A binder for this bacterial four helix bundle protein faced a mixed surface: a hydrophobic patch of leucine, isoleucine, phenylalanine and alanine, set among charged side chains. Covering such a patch releases water, but it also risks burying nearby charges without partners.

Target sequence: MYARSFEELNIWQSSQDLSVQIYALFKACHDYGFKDQIQRAAVSVMNNIAEGFERESKADFARFLLISKASSGEVRSMLYLANKLNYLTKDQSDGLITSYKKLSTSIQSLRKSILQN

Starting minibinder, 74 residues: MPPFDFTDEELDAFFDEQKVPLTARGLEAAKEDAREADSPKDLLDAIKFFLEKAGAGGAFELFRRLVKERTGLN

Co-folded model of the target and the binder:
């Protein structure tokens, strides 16, 4: 990994873009508990990448990436429920589910790369 | 070599009994890190990290004792 800042990481950029989409899709949602939980989980993906990058220890960075990966799974789980509750259409939820799956895979790939060194 | 691993259920019990305020995502990450540990030291480092991140670093010494009991190490 040779990024000079977390802003240069594709996984961080993707996580921020996905967070924006989560906020936009839930802007009019009146289930404030659900909205709060899914938005916090989305932001957690992004923030754990950034916080981990700022650590001097590779082991710590990898651990923050585990938290980030788990948070992406939480968003994905809630997106399935959001469709079942009619908060999102199937097209909206499926699109984001696919994106969070790809992000999760990319986070894990970076994490494994860090631990190999 | 006897395994030093803690099962997900054993870790659930430990974190619950010690009232560690891990979120669901923090708990999932801790379990994954623990499952990947290659030595008792790796396991201790992993659990110490998640305990400290949760503000529950005081529970680490109990976990250390549980690992010592399982492995016979001092």
């Amino acid at each position: 990994m040779y990024a000079r800042s977390f802003e240069e990481l594709n996984i961080w950029q993707s996580s921020q873009d996905l967070s924006v989409q989560i906020y936009a899709l839930f802007k009019a949602c009146h289930d404030y508990g659900f909205k709060d939980q899914i938005q916090r989980a989305a932001v957690s993906v992004m923030n754990n990448i950034a916080e981990g990058f700022e650590r001097e220890s590779k082991a710590d960075f990898a651990r923050f990436l585990l938290i980030s990966k788990a948070s992406s799974g939480e968003v994905r789980s809630m997106l399935y429920l959001a469709n079942k509750l009619n908060y999102l259409t199937k097209d909206q939820s499926d699109g984001l589910i696919t994106s969070y799956k790809k992000l999760s895979t990319s986070i894990q790939s970076l994490r494994k790369s860090i631990l190999q060194n | 070599m006897p395994p030093f691993d803690f099962t997900d259920e054993e870790l659930d019990a430990f974190f619950d009994e010690q009232k560690v305020p891990l979120t669901a995502r923090g708990l999932e990450a801790a379990k994954e890190d623990a499952r990947e540990a290659d030595s008792p030291k790796d396991l201790l480092d992993a659990i110490k990290f998640f305990l400290e991140k949760a503000g529950a670093g005081g529970a680490f010494e109990l976990f250390r004792r549980l690992v010592k009991e399982r492995t016979g190490l001092n």

The binder used its second and third helices. Its Ala29, Phe49, Phe50 and Lys53 together covered target Phe64, Leu66 and Ile67, while its Arg25, Glu32, Asp33 and Glu36 formed salt bridges with target Glu74, Lys69, Arg63 and Arg111, respectively.

All structures and outcomes here came from computation, and none from experiment. Each candidate was made from, and compared with, the incumbent, meaning the best design up to that point.

## Candidate 1: E32I

Here E32I lowered predicted binding. Binder Glu32, on helix 2, had rested against target Leu66 and paired with Lys69. Isoleucine offered hydrophobic surface but no charge. The variant could not be placed reliably on the target, so its contacts were unknown.

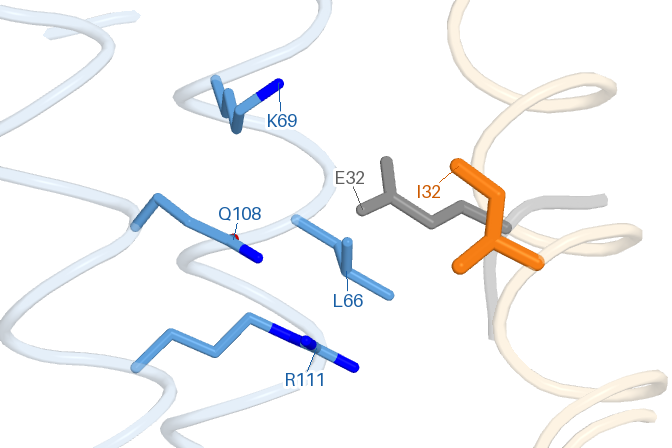
E32I, with the old side chain gray, the new one orange, and target Leu66, Lys69, Gln108 and Arg111 blue. Here and below, any dashes link polar atoms that lie close in one sampled model; the text counts only contacts that most of the models share.

## Candidate 2: A29L

Between the incumbent and the A29L variant, the better predicted binder was the incumbent. Binder Ala29, on helix 2, had nestled against target Leu66 and Ile67. Leucine suited those neighbours chemically but gave no trustworthy complex, perhaps because there was room for little more than a methyl group.

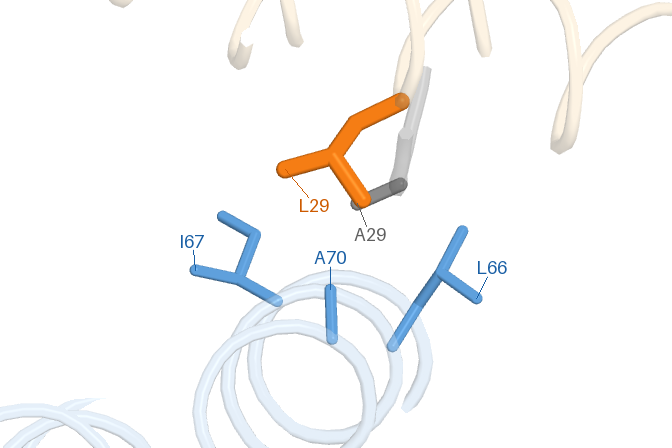
A29L beside target Leu66, Ile67 and Ala70.

## Candidate 3: E32Q

Computed binding worsened with E32Q. Glutamine preserved the approximate shape of binder Glu32 but removed the charge that had paired with target Lys69. No dependable arrangement emerged, but a loss from so conservative a mutation suggested that the salt bridge mattered.

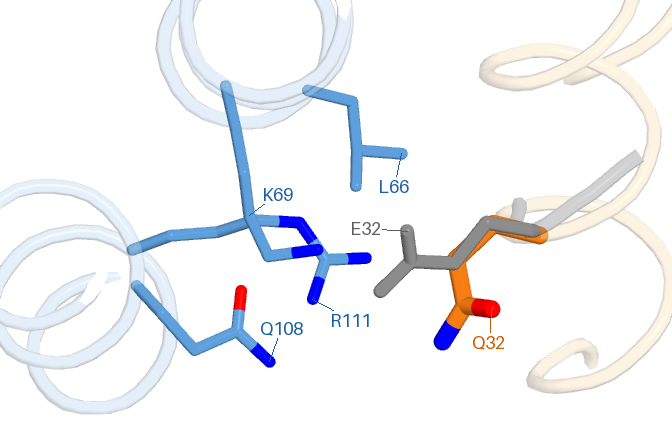
E32Q with target Leu66, Lys69, Gln108 and Arg111.

## Candidate 4: E32T

The E32T variant was predicted to bind more weakly than the incumbent. Its placement was uncertain, but threonine, short and neutral, probably replaced neither glutamate's reach across target Leu66 nor its attraction to Lys69. Branching next to the backbone also makes threonine less comfortable in a helix.

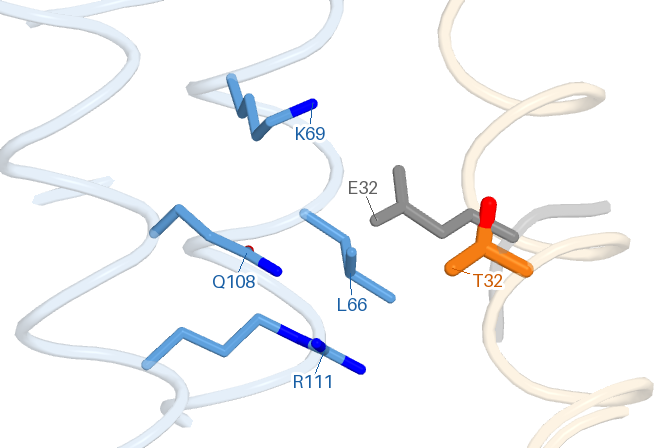
E32T near target Leu66, Lys69, Gln108 and Arg111.

## Candidate 5: E32Y

Here E32Y reduced modelled binding and left the docking unresolved. Tyrosine had ample length and a hydroxyl, but no negative charge for target Lys69. Four very different replacements had now fared worse, most simply explained by their shared lack of a carboxylate. The binder kept Glu32.

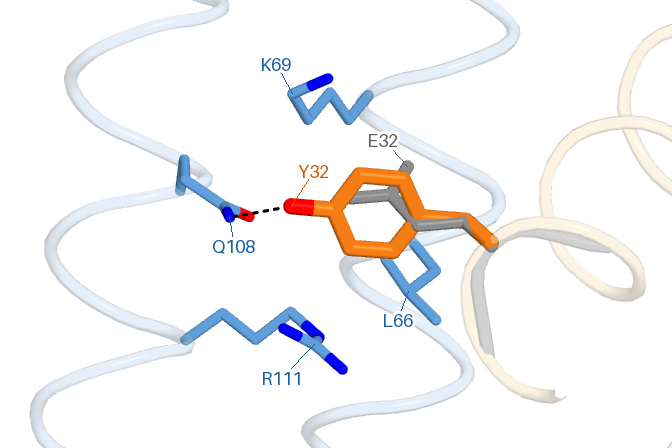
E32Y alongside target Leu66, Lys69, Gln108 and Arg111.

## Candidate 6: F49R

Of the incumbent and the F49R variant, the predictions favored the incumbent. Binder Phe49, on helix 3, had lain against target Asp60, Arg63 and Phe64. Arginine might have paired with Asp60, but no convincing complex formed. Losing the ring's fit and bringing positive charge toward Arg63 were both plausible costs.

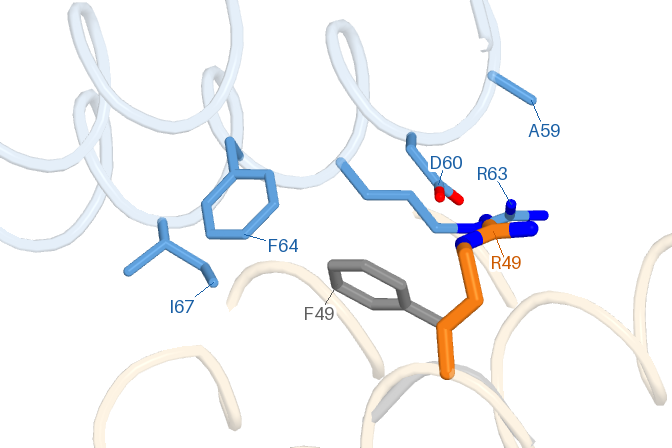
F49R overlaid on the earlier design's pose, with target Ala59, Asp60, Arg63, Phe64 and Ile67.

## Candidate 7: G26E

Predicted binding improved with G26E, and this candidate became the incumbent. Binder Gly26, on helix 2, had made no consistent contact, whereas glutamate leaned on target Ile67. Binder Arg25 also gained contact with Ile67 while losing its hydrogen bond to target Ser44. No new salt bridge appeared, so the benefit may have come from covering Ile67 more fully, or from steadying the helix by replacing a flexible glycine.

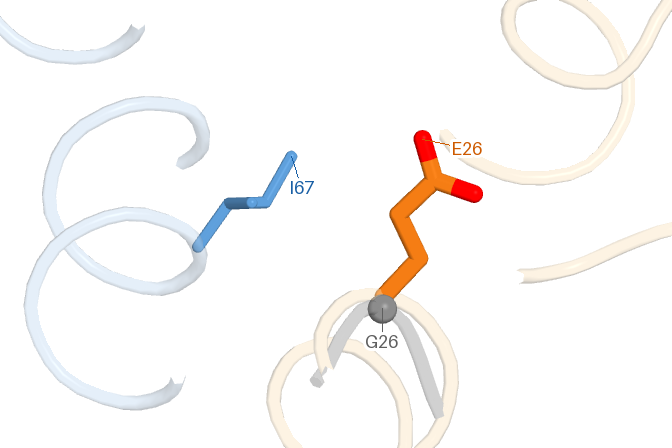
G26E next to target Ile67.

## Candidate 8: E28A

The E28A variant was a stronger predicted binder than the incumbent, and the mutation was carried forward with G26E. Binder Glu28, on helix 2, had pressed against target Ala70, which alanine only grazed. Reduced contact did not itself explain the gain. Possibly alanine favored the helix, or spared the cost of stripping water from an unpaired carboxylate.

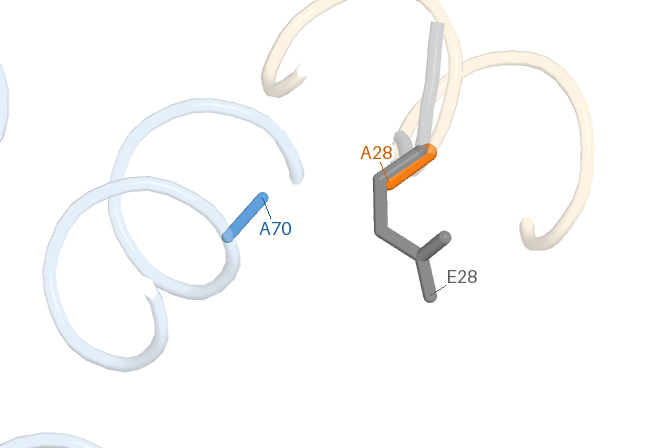
E28A next to target Ala70.

## Candidate 9: D45V

Here D45V weakened computed binding. At this helix 3 position, aspartate and valine alike only brushed target Arg63, but binder Asp33 lost its packing against that arginine. The effect may therefore have been indirect, with the removal of a nearby negative charge altering how Arg63 sat.

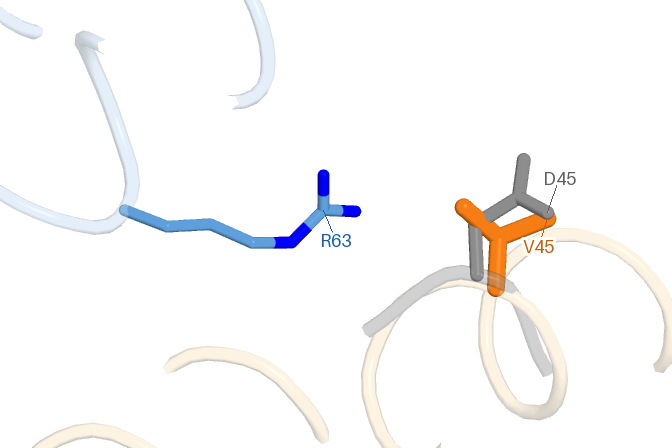
D45V near target Arg63.

## Candidate 10: F49Y

Between the incumbent and the F49Y variant, the incumbent was by far the better predicted binder. Adding one hydroxyl to the ring that had met target Asp60, Arg63 and Phe64 left no reliable binding arrangement. Together with F49R, this suggested a close-fitting site intolerant of extra length or polarity.

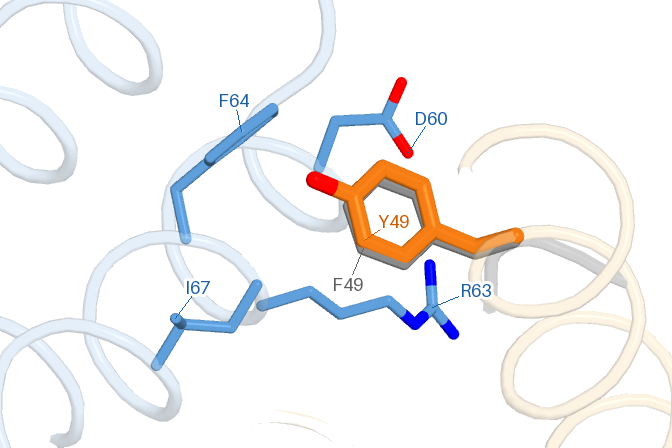
F49Y overlaid on the earlier design's pose, with target Asp60, Arg63, Phe64 and Ile67.

## Candidate 11: R25Y

Modelled binding worsened with R25Y. Binder Arg25, on helix 2, had touched target Ser44, Ile67, Ala70 and Ser71, with a hydrogen bond to Ser71 and a salt bridge to Glu74. Tyrosine lay against Ala70, Ser71 and Glu74 without either polar interaction. Its rigid ring may have crowded this spot or screened Glu74 from water.

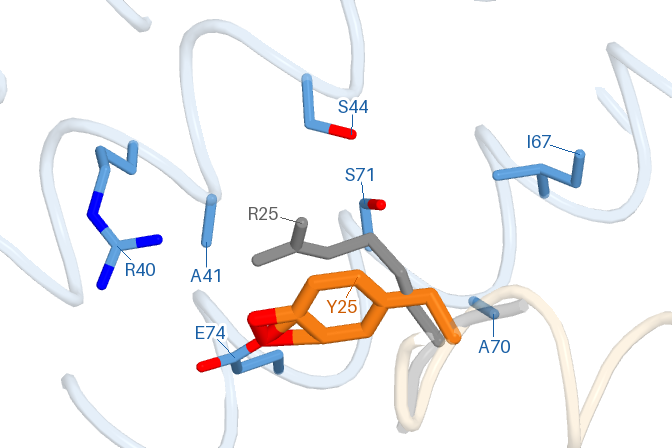
R25Y among target residues including Ser44, Ile67, Ala70, Ser71 and Glu74.

## Candidate 12: R25A

The R25A variant was predicted to bind far more strongly than the incumbent and replaced it, retaining G26E and E28A. Alanine touched only target Ala70 and Ser71, giving up the same hydrogen bond and salt bridge as tyrosine. Those losses alone therefore could not explain the tyrosine result. A small side chain perhaps let the helix settle more comfortably, while arginine's bonds may not have repaid the cost of immobilizing and dehydrating it.

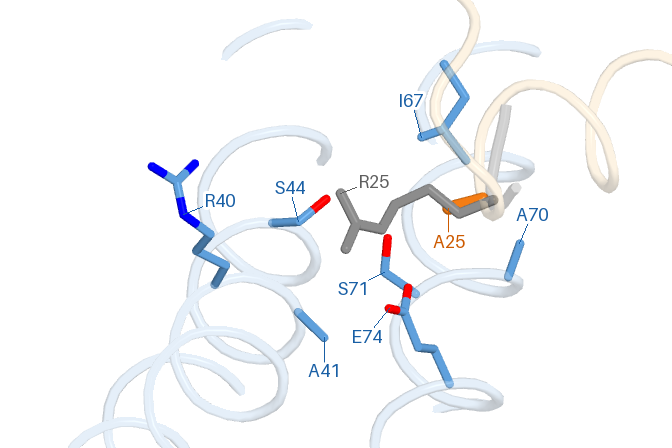
R25A among target residues including Ser44, Ile67, Ala70, Ser71 and Glu74.

## Candidate 13: K53W

Here K53W sharply lowered predicted binding. Binder Lys53, on helix 3, had stretched across target Phe64 and Ile67, a role suited to lysine's hydrocarbon stem. Tryptophan kept Phe64, lost Ile67 and met target Glu51. The broad, rigid indole probably fitted poorly where a flexible chain had lain.

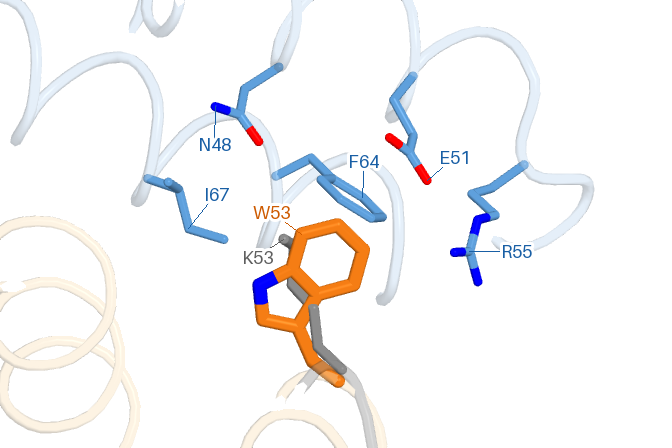
K53W with target Asn48, Glu51, Arg55, Phe64 and Ile67.

## Candidate 14: A46W

Of the incumbent and the A46W variant, the incumbent was expected to bind much better. Binder Ala46, on helix 3, had made only glancing contact with target Arg63, and tryptophan yielded no credible placement. The light contact apparently did not mean that there was space for a large ring.

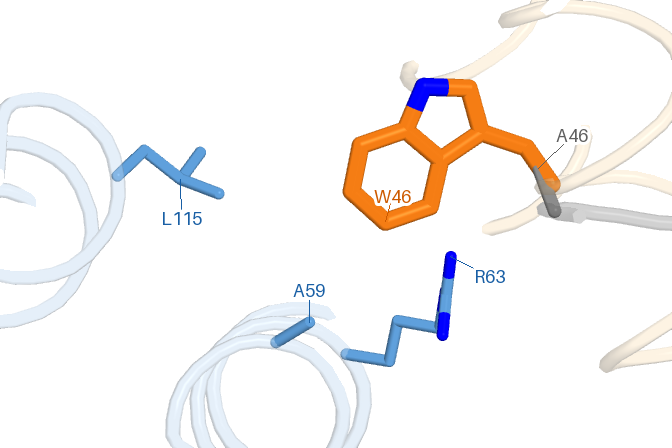
A46W with target Ala59, Arg63 and Leu115.

## Candidate 15: D42E

Computed binding held about level with D42E, and the incumbent stayed. Both aspartate and glutamate at this helix 3 position scarcely reached target Arg63. With the charge preserved at the edge of the interface, an extra methylene seemed to matter little.

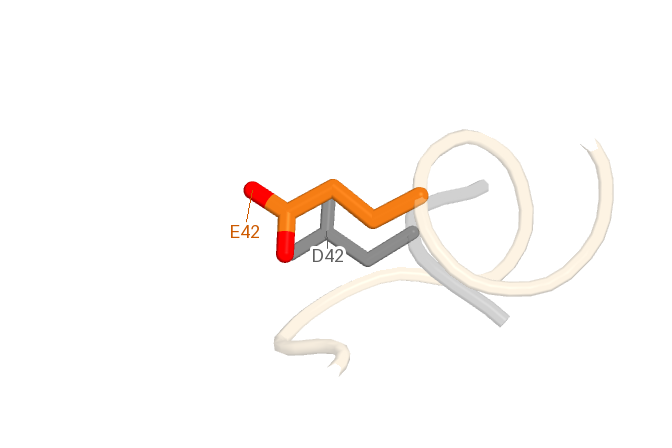
D42E, with no target residue near enough to be drawn.

## Candidate 16: K53L

The K53L variant was essentially no different from the incumbent in predicted binding and was not adopted. Leucine kept the contact with target Phe64 but lost Ile67. Neither that contact nor lysine's charge therefore seemed essential, which pointed to bulk or shape as tryptophan's problem.

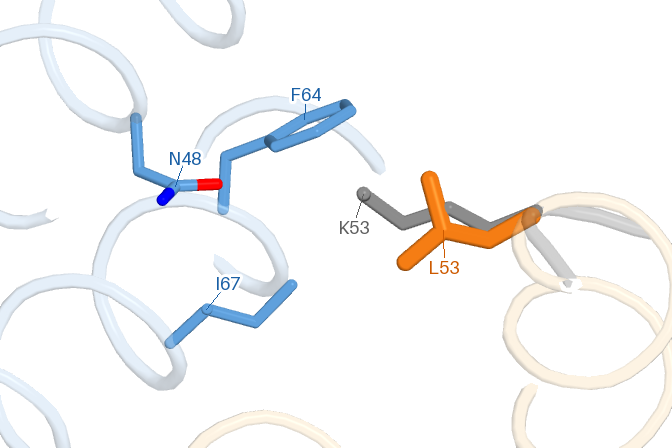
K53L with target Asn48, Phe64 and Ile67.

## The resulting design

The best design overall was candidate 12, R25A/G26E/E28A relative to the start. Its predicted binding was far better than that of the starting design, and its interface was modelled with confidence.

Final sequence: MPPFDFTDEELDAFFDEQKVPLTAAELAAAKEDAREADSPKDLLDAIKFFLEKAGAGGAFELFRRLVKERTGLN

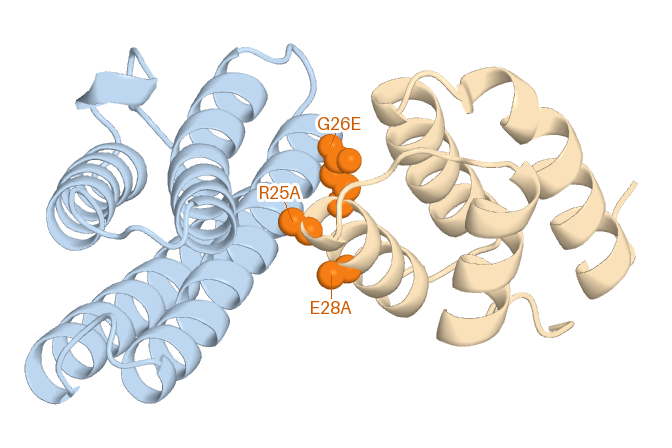
The whole final complex, with the target pale blue, the binder pale orange, and the R25A/G26E/E28A side chains as orange spheres.

On binder helix 2, the predictions favored small side chains facing target Leu66, Ile67, Ala70 and Ser71: alanine at positions 25, 28 and 29, accompanied by glutamate in place of glycine at 26. Acidic residues met the target's positive charges, with Glu32 pairing with Lys69, Asp33 with Arg63, and Glu36 with Arg111 and Lys112. Only Glu32 of those three was varied, and it outperformed every neutral replacement tried.

On helix 3, the favored design set Phe49 against target Asp60, Arg63 and Phe64, and the unvaried Phe50 against Arg63 and Ile67. Binder position 53 accepted lysine or leucine, position 42 took either acid, and position 45 preferred aspartate to valine. The predictions argued against removing the charge at 32, enlarging 25 or 29, giving 49 a polar tip, or placing tryptophan at 46 or 53.